Client: The target is the anti-sigma F factor antagonist from Eubacteriales: MKYQVQENCLTIFLPGEIDHHNSEELRKESDHLIERNHIRYVIFDFKETDFMDSSGIGVIMGRYRKVYMLGGEICAVHVGERMKKILTMSGVTKIMQIYEEDN

The starting minibinder is: MKVKFEFKKGGLSIFIEVEDFKGKVEVSYSGKPPFSEEEAEKLFLAMFDANQAVEFLNDNAPPDNEEAKRIIKGAKKARDIILYMLL

Computed backbone of the complex, before any changes:
């Protein structure tokens, strides 16, 4: 997993699949970075991501809760058509702005 | 940490009651009933409650606490079933 911190913004470059095998590590490392760097804004980069289950939804929800209490926000970038459907139908678009891939 | 949620519709039953390291999460289903917008919103919020329990217990419960392990397993199942119902 790859991360970028710039000021109070954390970008998470998500892997091809997010599931129970990698979600706990993703959660722990992102929480560490958020706390250490006083992150208020989390960007989930979906450029490489083709699959996500309920544990992936959980990672998004947990990071939202963590930064929301500090007045911050989360968003998703490079969201493909398949992932857009999953994020929309799950309801996470109520708490996370989505920016689609360039055509 | 305290979460409490109960929802029943058709064959779907969700019960979440967790305070710190104690409680239970029970989810069962025998079908996928249609949901109103308000019901779908409740289910989405229940996924938040289940996820909060998973994260809190993973971070704070002693690793050999069997009640906490059982709650985590139930909460992960609740996330799976609720997502299935929403998709």
């Amino acid at each position: 997993m790859k991360y970028q911190v710039q000021e109070n913004c954390l970008t998470i470059f998500l892997p091809g699949e997010i599931d129970h095998h990698n979600s706990e590590e993703l959660r722990k490392e992102s929480d560490h970075l958020i706390e250490r760097n006083h992150i208020r804004y989390v960007i989930f980069d979906f450029k490489e991501t083709d699959f996500m289950d309920s544990s992936g939804i959980g990672v998004i929800m947990g990071r939202y809760r963590k930064v929301y209490m500090l007045g911050g926000e989360i968003c998703a970038v490079h969201v493909g058509e398949r992932m857009k459907k999953i994020l929309t139908m799950s309801g996470v678009t109520k708490i996370m702005q989505i920016y689609e891939e360039d055509n | 940490m305290k979460v409490k949620f109960e929802f029943k519709k058709g064959g779907l039953s969700i019960f979440i009651e967790v305070e710190d390291f104690k409680g239970k999460v029970e989810v069962s289903y025998s079908g996928k009933p249609p949901f109103s917008e308000e019901e779908a919103e409740k289910l989405f919020l229940a996924m938040f409650d289940a996820n909060q329990a998973v994260e809190f217990l993973n971070d704070n419960a002693p690793p050999d606490n069997e009640e906490a392990k059982r709650i985590i397993k139930g909460a992960k199942k609740a996330r799976d079933i609720i997502l299935y119902m929403l998709l």

Consultant: All structures and binding effects here are computed predictions, not measurements.

Client: What does editing the binder's glutamate 55 to serine, in helix 1, do?

Consultant: The mutant ranks far lower than the start, which remains the current lead. Glu55 lies against target Arg27 and forms a salt bridge with target Arg63. Serine gives no reliable pose, plausibly because it has neither the reach nor the charge for that pairing.

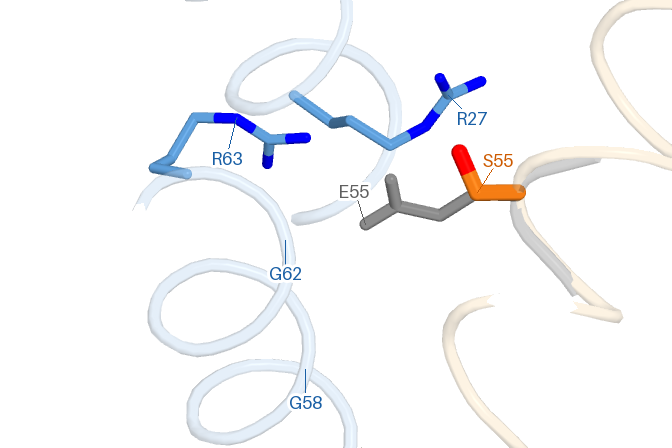
Glutamate 55 to serine, overlaid on the earlier pose, with the old side chain gray, the new one orange, and target residues including Arg27 and Arg63 blue. Each close-up shows one of several predicted models, with close polar atoms joined by dashes; some don't hold up in repeat predictions, and the text doesn't count them.

Client: And leucine 83 to valine, in helix 2?

Consultant: It is predicted to impair binding severely. Leu83 nestles among target Asp53, Ser54, Ile57 and Ser90, whereas the mutant cannot be placed with confidence. The shorter valine probably leaves that space underfilled.

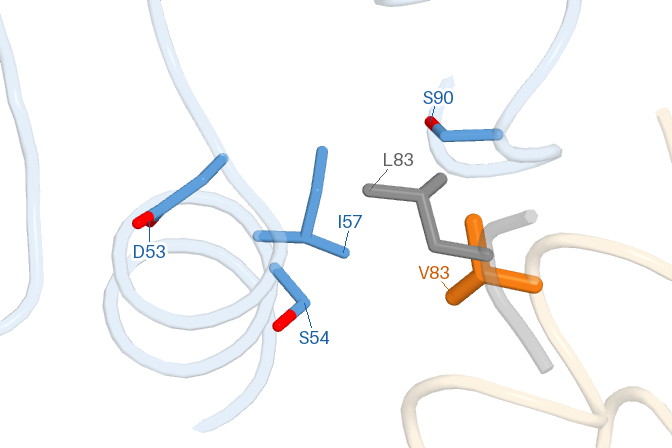
Leucine 83 to valine, with target Asp53, Ser54, Ile57 and Ser90.

Client: What about asparagine 58 to glutamine, in helix 1?

Consultant: This mutant is superior by the score and becomes the current lead. Asn58 only grazes target Glu24 and Arg27, while Gln58 hydrogen bonds to that arginine. One extra methylene seems to bring the amide within reach.

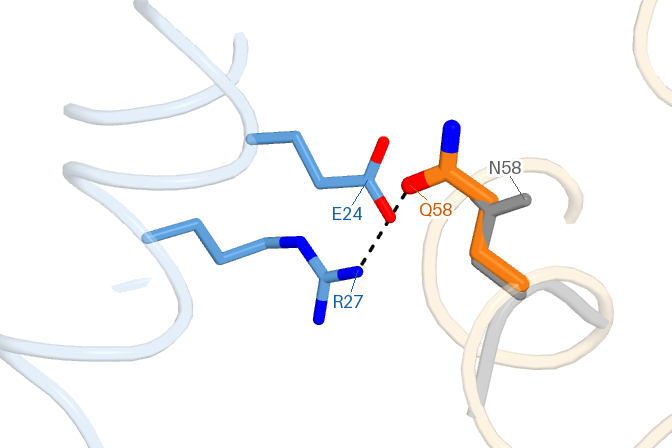
Asparagine 58 to glutamine, with target Glu24 and Arg27.

Client: How does leucine 87 to phenylalanine fare, at the binder's C-terminus?

Consultant: It is predicted to be very damaging, so leucine stays. The binder's Leu87 rests against target Ile86 and Met89. With phenylalanine no dependable pose emerges, perhaps because the large, rigid ring does not fit there.

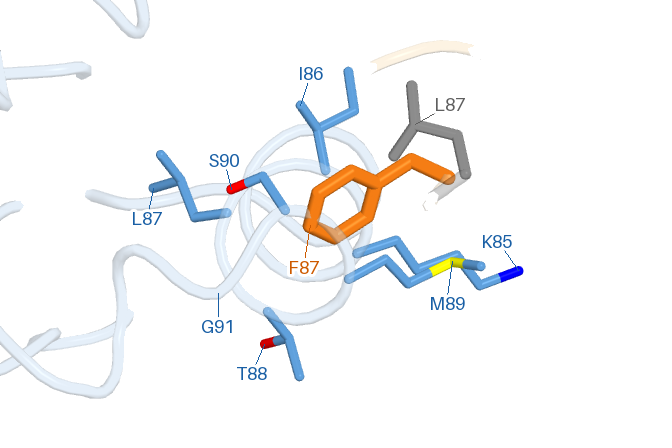
Leucine 87 to phenylalanine, overlaid on the earlier pose, with target Lys85 through Gly91.

Client: What happens with glutamine 58 to arginine?

Consultant: The mutant ranks far below the current lead. Gln58 hydrogen bonds to target Arg27, but with arginine the binder's placement becomes uncertain. Repulsion between the two positive side chains is a likely cause.

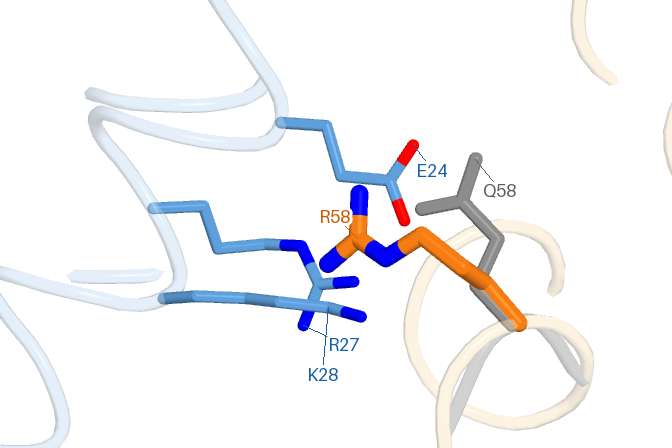
Glutamine 58 to arginine, overlaid on the earlier pose, with target Glu24, Arg27 and Lys28.

Client: And phenylalanine 5 to arginine, in strand 1?

Consultant: It is predicted to improve binding, and joins Gln58 in the current lead. Neither side chain keeps a contact with the target. Elsewhere, binder Glu41 now meets target Lys94, and binder Asn51 meets target Met61. The effect may be indirect, though the contacts do not show how.

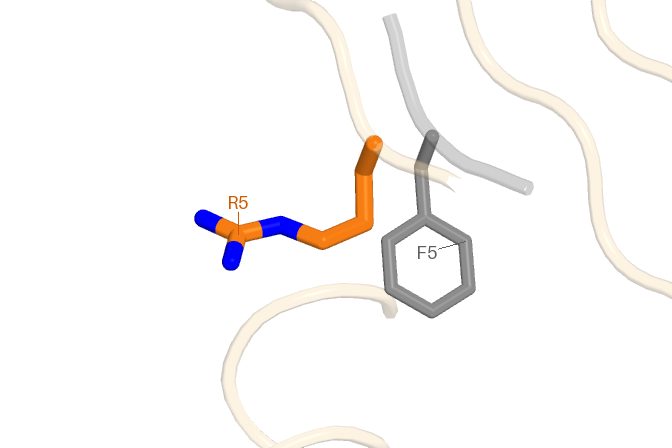
Phenylalanine 5 to arginine, with no target residue close enough to draw.

Client: What does phenylalanine 44 to serine do, in helix 1?

Consultant: That mutant is far inferior by the score. Phe44 covers a largely hydrophobic patch formed by target Met61, Gly91, Val92 and Ile95. Serine instead hydrogen bonds to the backbone of target Ser90, which apparently cannot make up for the nonpolar surface the ring buries.

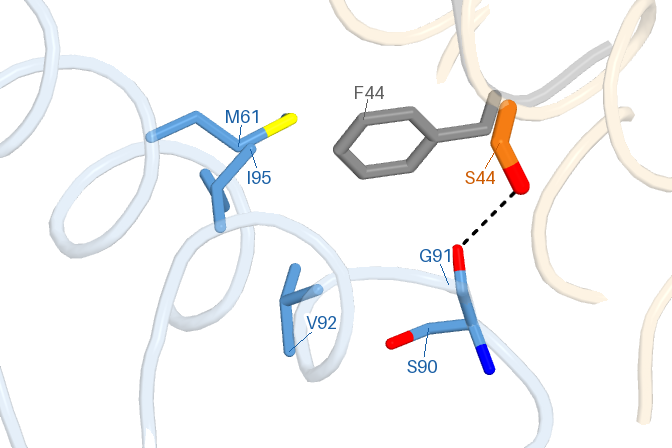
Phenylalanine 44 to serine, with target Met61, Ser90, Gly91, Val92 and Ile95.

Client: And phenylalanine 48 to leucine, one helical turn along?

Consultant: The edit is predicted to be tolerated, but without a gain it is not kept. Phe48 touches target Met61 and Tyr64. Leucine retains only the methionine, and binder Phe44 loses its own contact with that residue. A smaller hydrophobic side chain seems sufficient here.

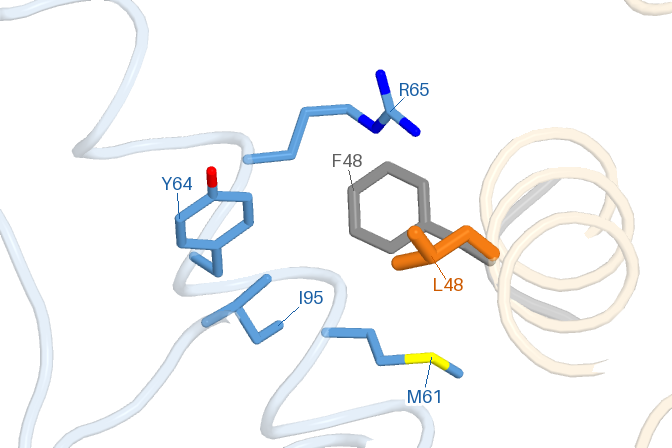
Phenylalanine 48 to leucine, with target Met61, Tyr64, Arg65 and Ile95.

Client: How about glutamate 55 to methionine?

Consultant: It ranks far lower than the current lead. Glutamate's contacts with target Arg27 and Arg63 give way to an unresolved pose. Methionine is long enough to pack but cannot form a salt bridge, which suggests that length alone is not enough.

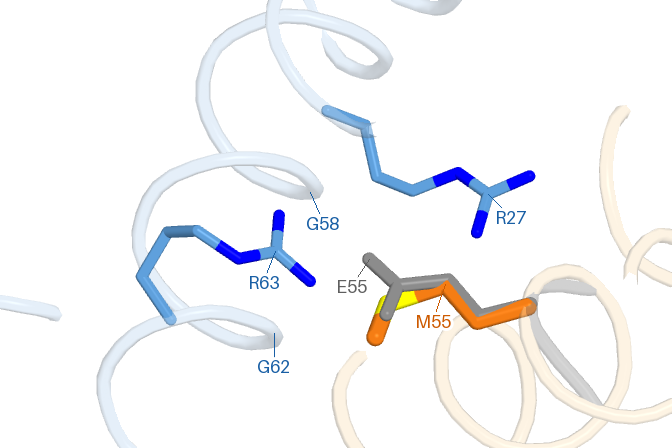
Glutamate 55 to methionine, overlaid on the earlier pose, with target Arg27 and Arg63.

Client: And glutamate 55 to arginine?

Consultant: This is predicted to impair binding greatly, so Glu55 stays. The edit reverses the charge that pairs with target Arg63 beside target Arg27, and no trustworthy pose results. Together with serine and methionine, it points to a need for negative charge.

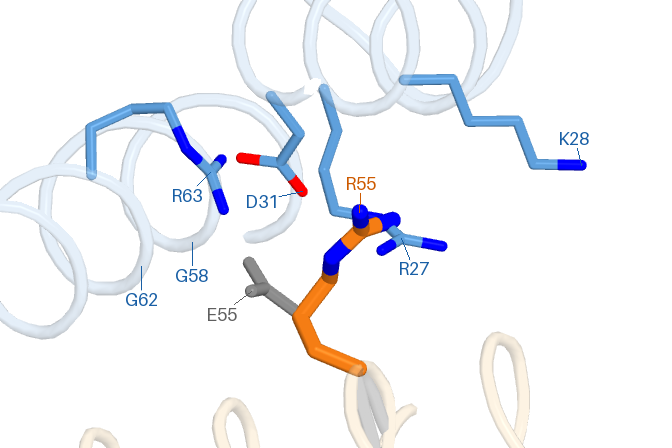
Glutamate 55 to arginine, overlaid on the earlier pose, with target Arg27, Asp31 and Arg63.

Client: What about leucine 86 to isoleucine, in helix 2?

Consultant: By the score, it is far inferior to the current lead. Both side chains sit against target Ser90, so the contacts do not explain the drop. Isoleucine branches closer to the backbone, which might suit this helix less well.

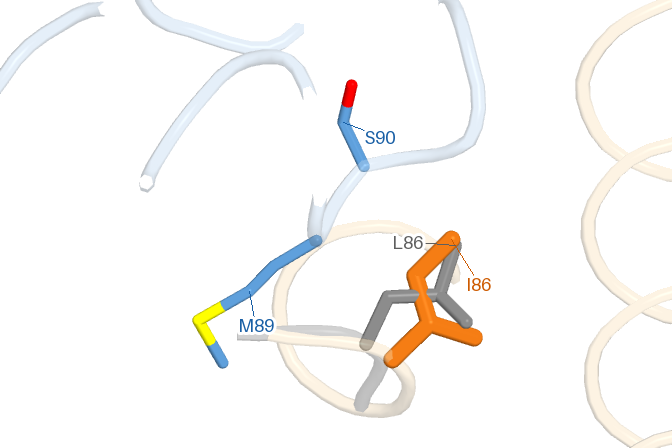
Leucine 86 to isoleucine, with target Met89 and Ser90.

Client: How does alanine 40 to arginine fare, in helix 1?

Consultant: It is predicted to be advantageous and enters the current lead. Ala40 has no lasting target contact, whereas Arg40 hydrogen bonds to the backbone of target Met89. Binder Arg79 also gains contact with target Ser54, while binder Glu41 loses target Lys94. The long arginine probably adds an anchor beyond alanine's reach.

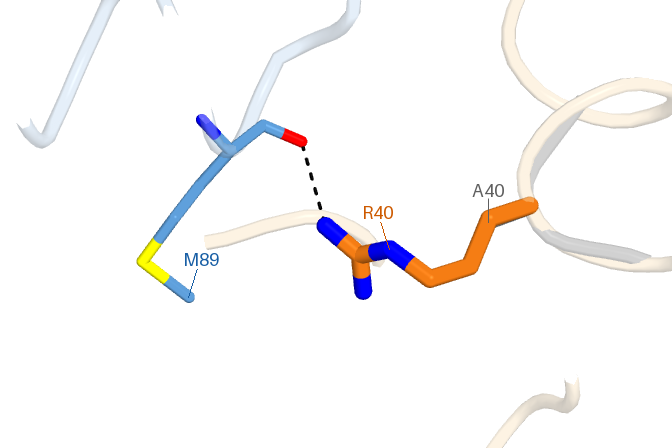
Alanine 40 to arginine, with target Met89.

Client: What happens with the binder's leucine 87 to glutamate?

Consultant: The mutant ranks about level, and the current lead stands. Leucine leans on target Ile86, while glutamate only brushes target Met89, and binder Arg79 loses contact with target Ser54. Hydrophobic packing at this terminus appears to contribute little.

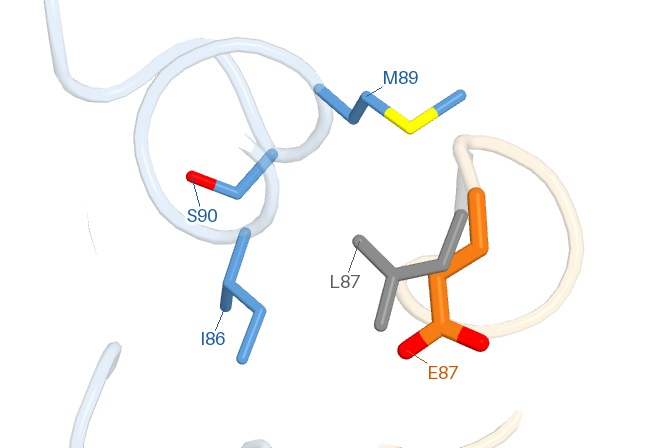
Leucine 87 to glutamate, with target Ile86, Met89 and Ser90.

Client: And glutamate 6 to serine, in strand 1?

Consultant: It is roughly equal by the score and is not carried forward. Neither residue consistently touches the target, which fits a neutral result.

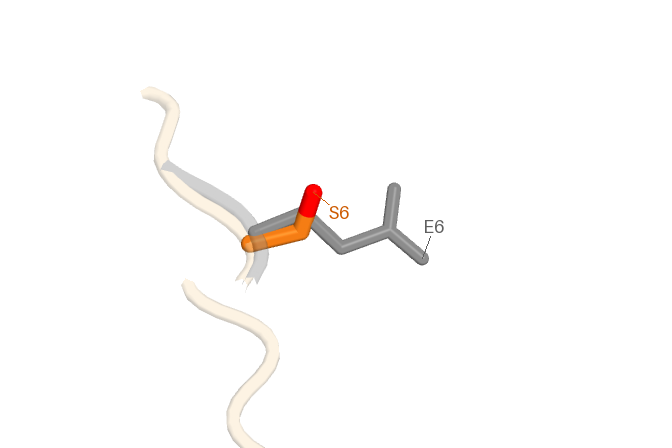
Glutamate 6 to serine, with no target residue close enough to draw.

Client: What does aspartate 59 to glutamate do, in helix 1?

Consultant: Predicted binding is about unchanged, so Asp59 stays. Both acids form a salt bridge with target Arg27. Glutamate avoids aspartate's closeness to the like-charged target Asp31, but binder Gln58 loses its hydrogen bond to target Arg27. The two effects may cancel.

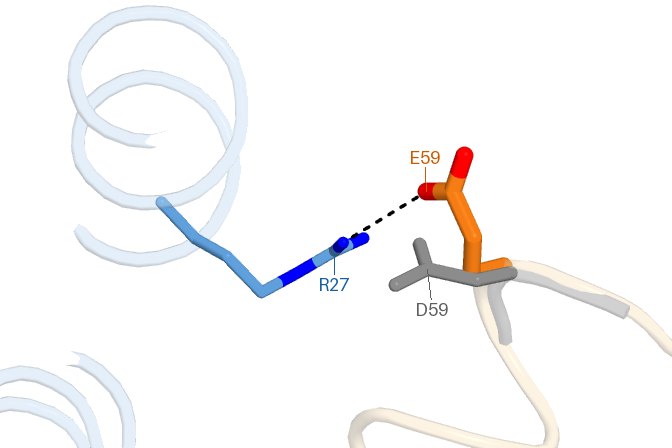
Aspartate 59 to glutamate, with target Arg27.

Client: How about arginine 79 to alanine, in helix 2?

Consultant: It ranks lower than the current lead. Arg79 lies along target Ser54 and Ser55, while alanine scarcely reaches the former. Helix 1 contacts shift too: binder Asn51 moves its hydrogen bond from the backbone of target Gly58 to that of target Ser54, and binder Phe48 loses target Tyr64. Binder Gln58 meets target Glu24, and binder Glu55 nears the like-charged target Asp31. The arginine may help seat the whole binder.

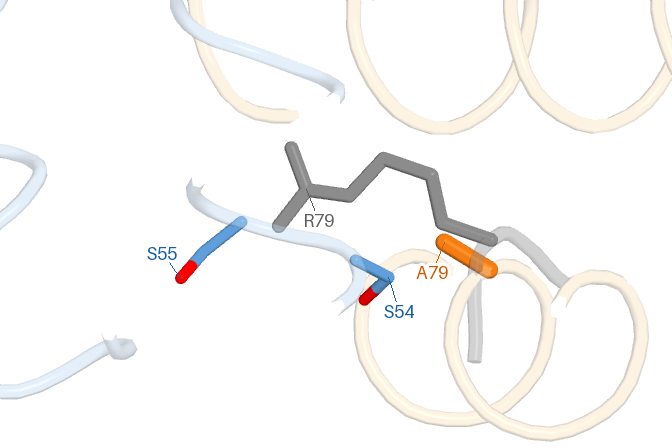
Arginine 79 to alanine, with target Ser54 and Ser55.

Client: And the binder's leucine 87 to asparagine?

Consultant: It is predicted to be tolerated, with no gain, and is not kept. Contact with target Ile86 gives way to a faint touch on target Met89, and binder Met47 loses target Ile57. Given glutamate and phenylalanine, this position seems to accept polarity more readily than aromatic bulk.

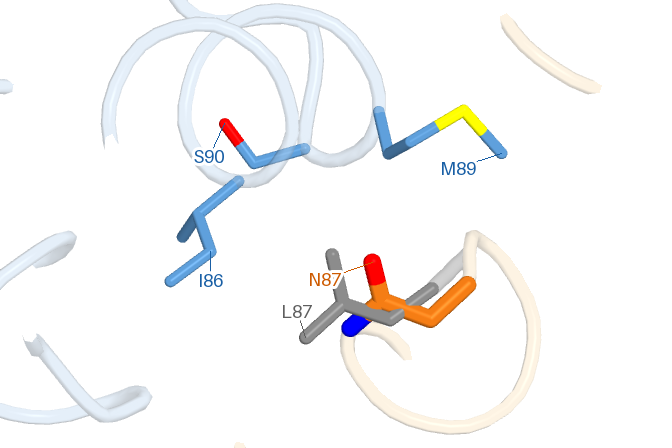
Leucine 87 to asparagine, with target Ile86, Met89 and Ser90.

Client: What about glutamine 58 to glutamate?

Consultant: The two rank about the same, so Gln58 stays. The hydrogen bond to target Arg27 becomes a salt bridge. A hydrogen bond acceptor of this length seems to be what matters, whether neutral or negative.

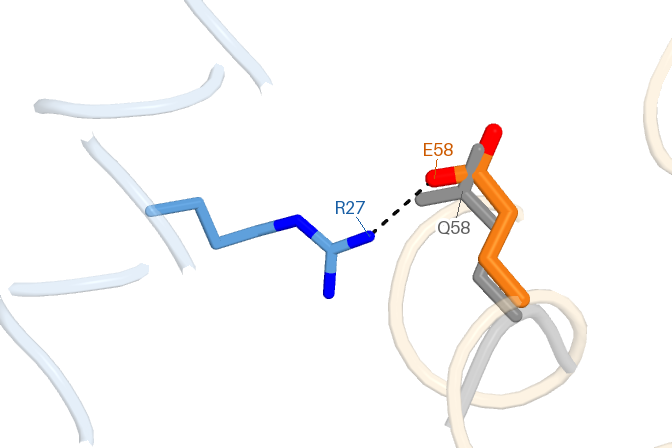
Glutamine 58 to glutamate, with target Arg27.

Client: Which design is best overall?

Consultant: The one combining phenylalanine 5 to arginine, alanine 40 to arginine and asparagine 58 to glutamine. It ranks far higher than the start, and its interface is confidently predicted: MKVKREFKKGGLSIFIEVEDFKGKVEVSYSGKPPFSEEEREKLFLAMFDANQAVEFLQDNAPPDNEEAKRIIKGAKKARDIILYMLL

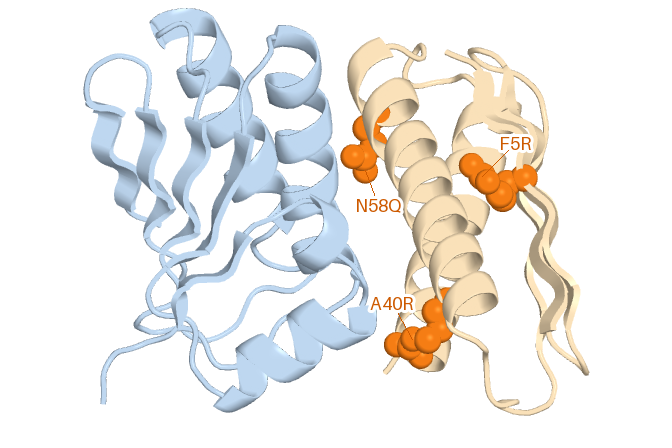
The final complex, with the target pale blue, the binder pale orange and side chains that differ from the start as orange spheres.

Client: What does this target want from a binder?

Consultant: The predictions favor a hydrophobic center flanked by polar anchors. At the center, they favor binder Phe44 over the patch around target Met61 and Ile95, phenylalanine or leucine at binder position 48, and leucines at 83 and 86 against target Ser90.

Facing target Arg27 and Arg63, they favor a binder with glutamate at 55, glutamine or glutamate at 58, and either acid at 59. Binder Arg40 reaches the backbone of target Met89, and binder Arg79 covers target Ser54 and Ser55. Binder Met47, Asn51, Gln52 and Asp80 also make modelled contacts, but no mutant tests them. Away from the interface, binder Arg5 is favored for unclear reasons.

On the binder, the predictions argue against shrinking 44, 79 or 83, removing the negative charge at 55, and placing arginine at 58, isoleucine at 86 or phenylalanine at 87.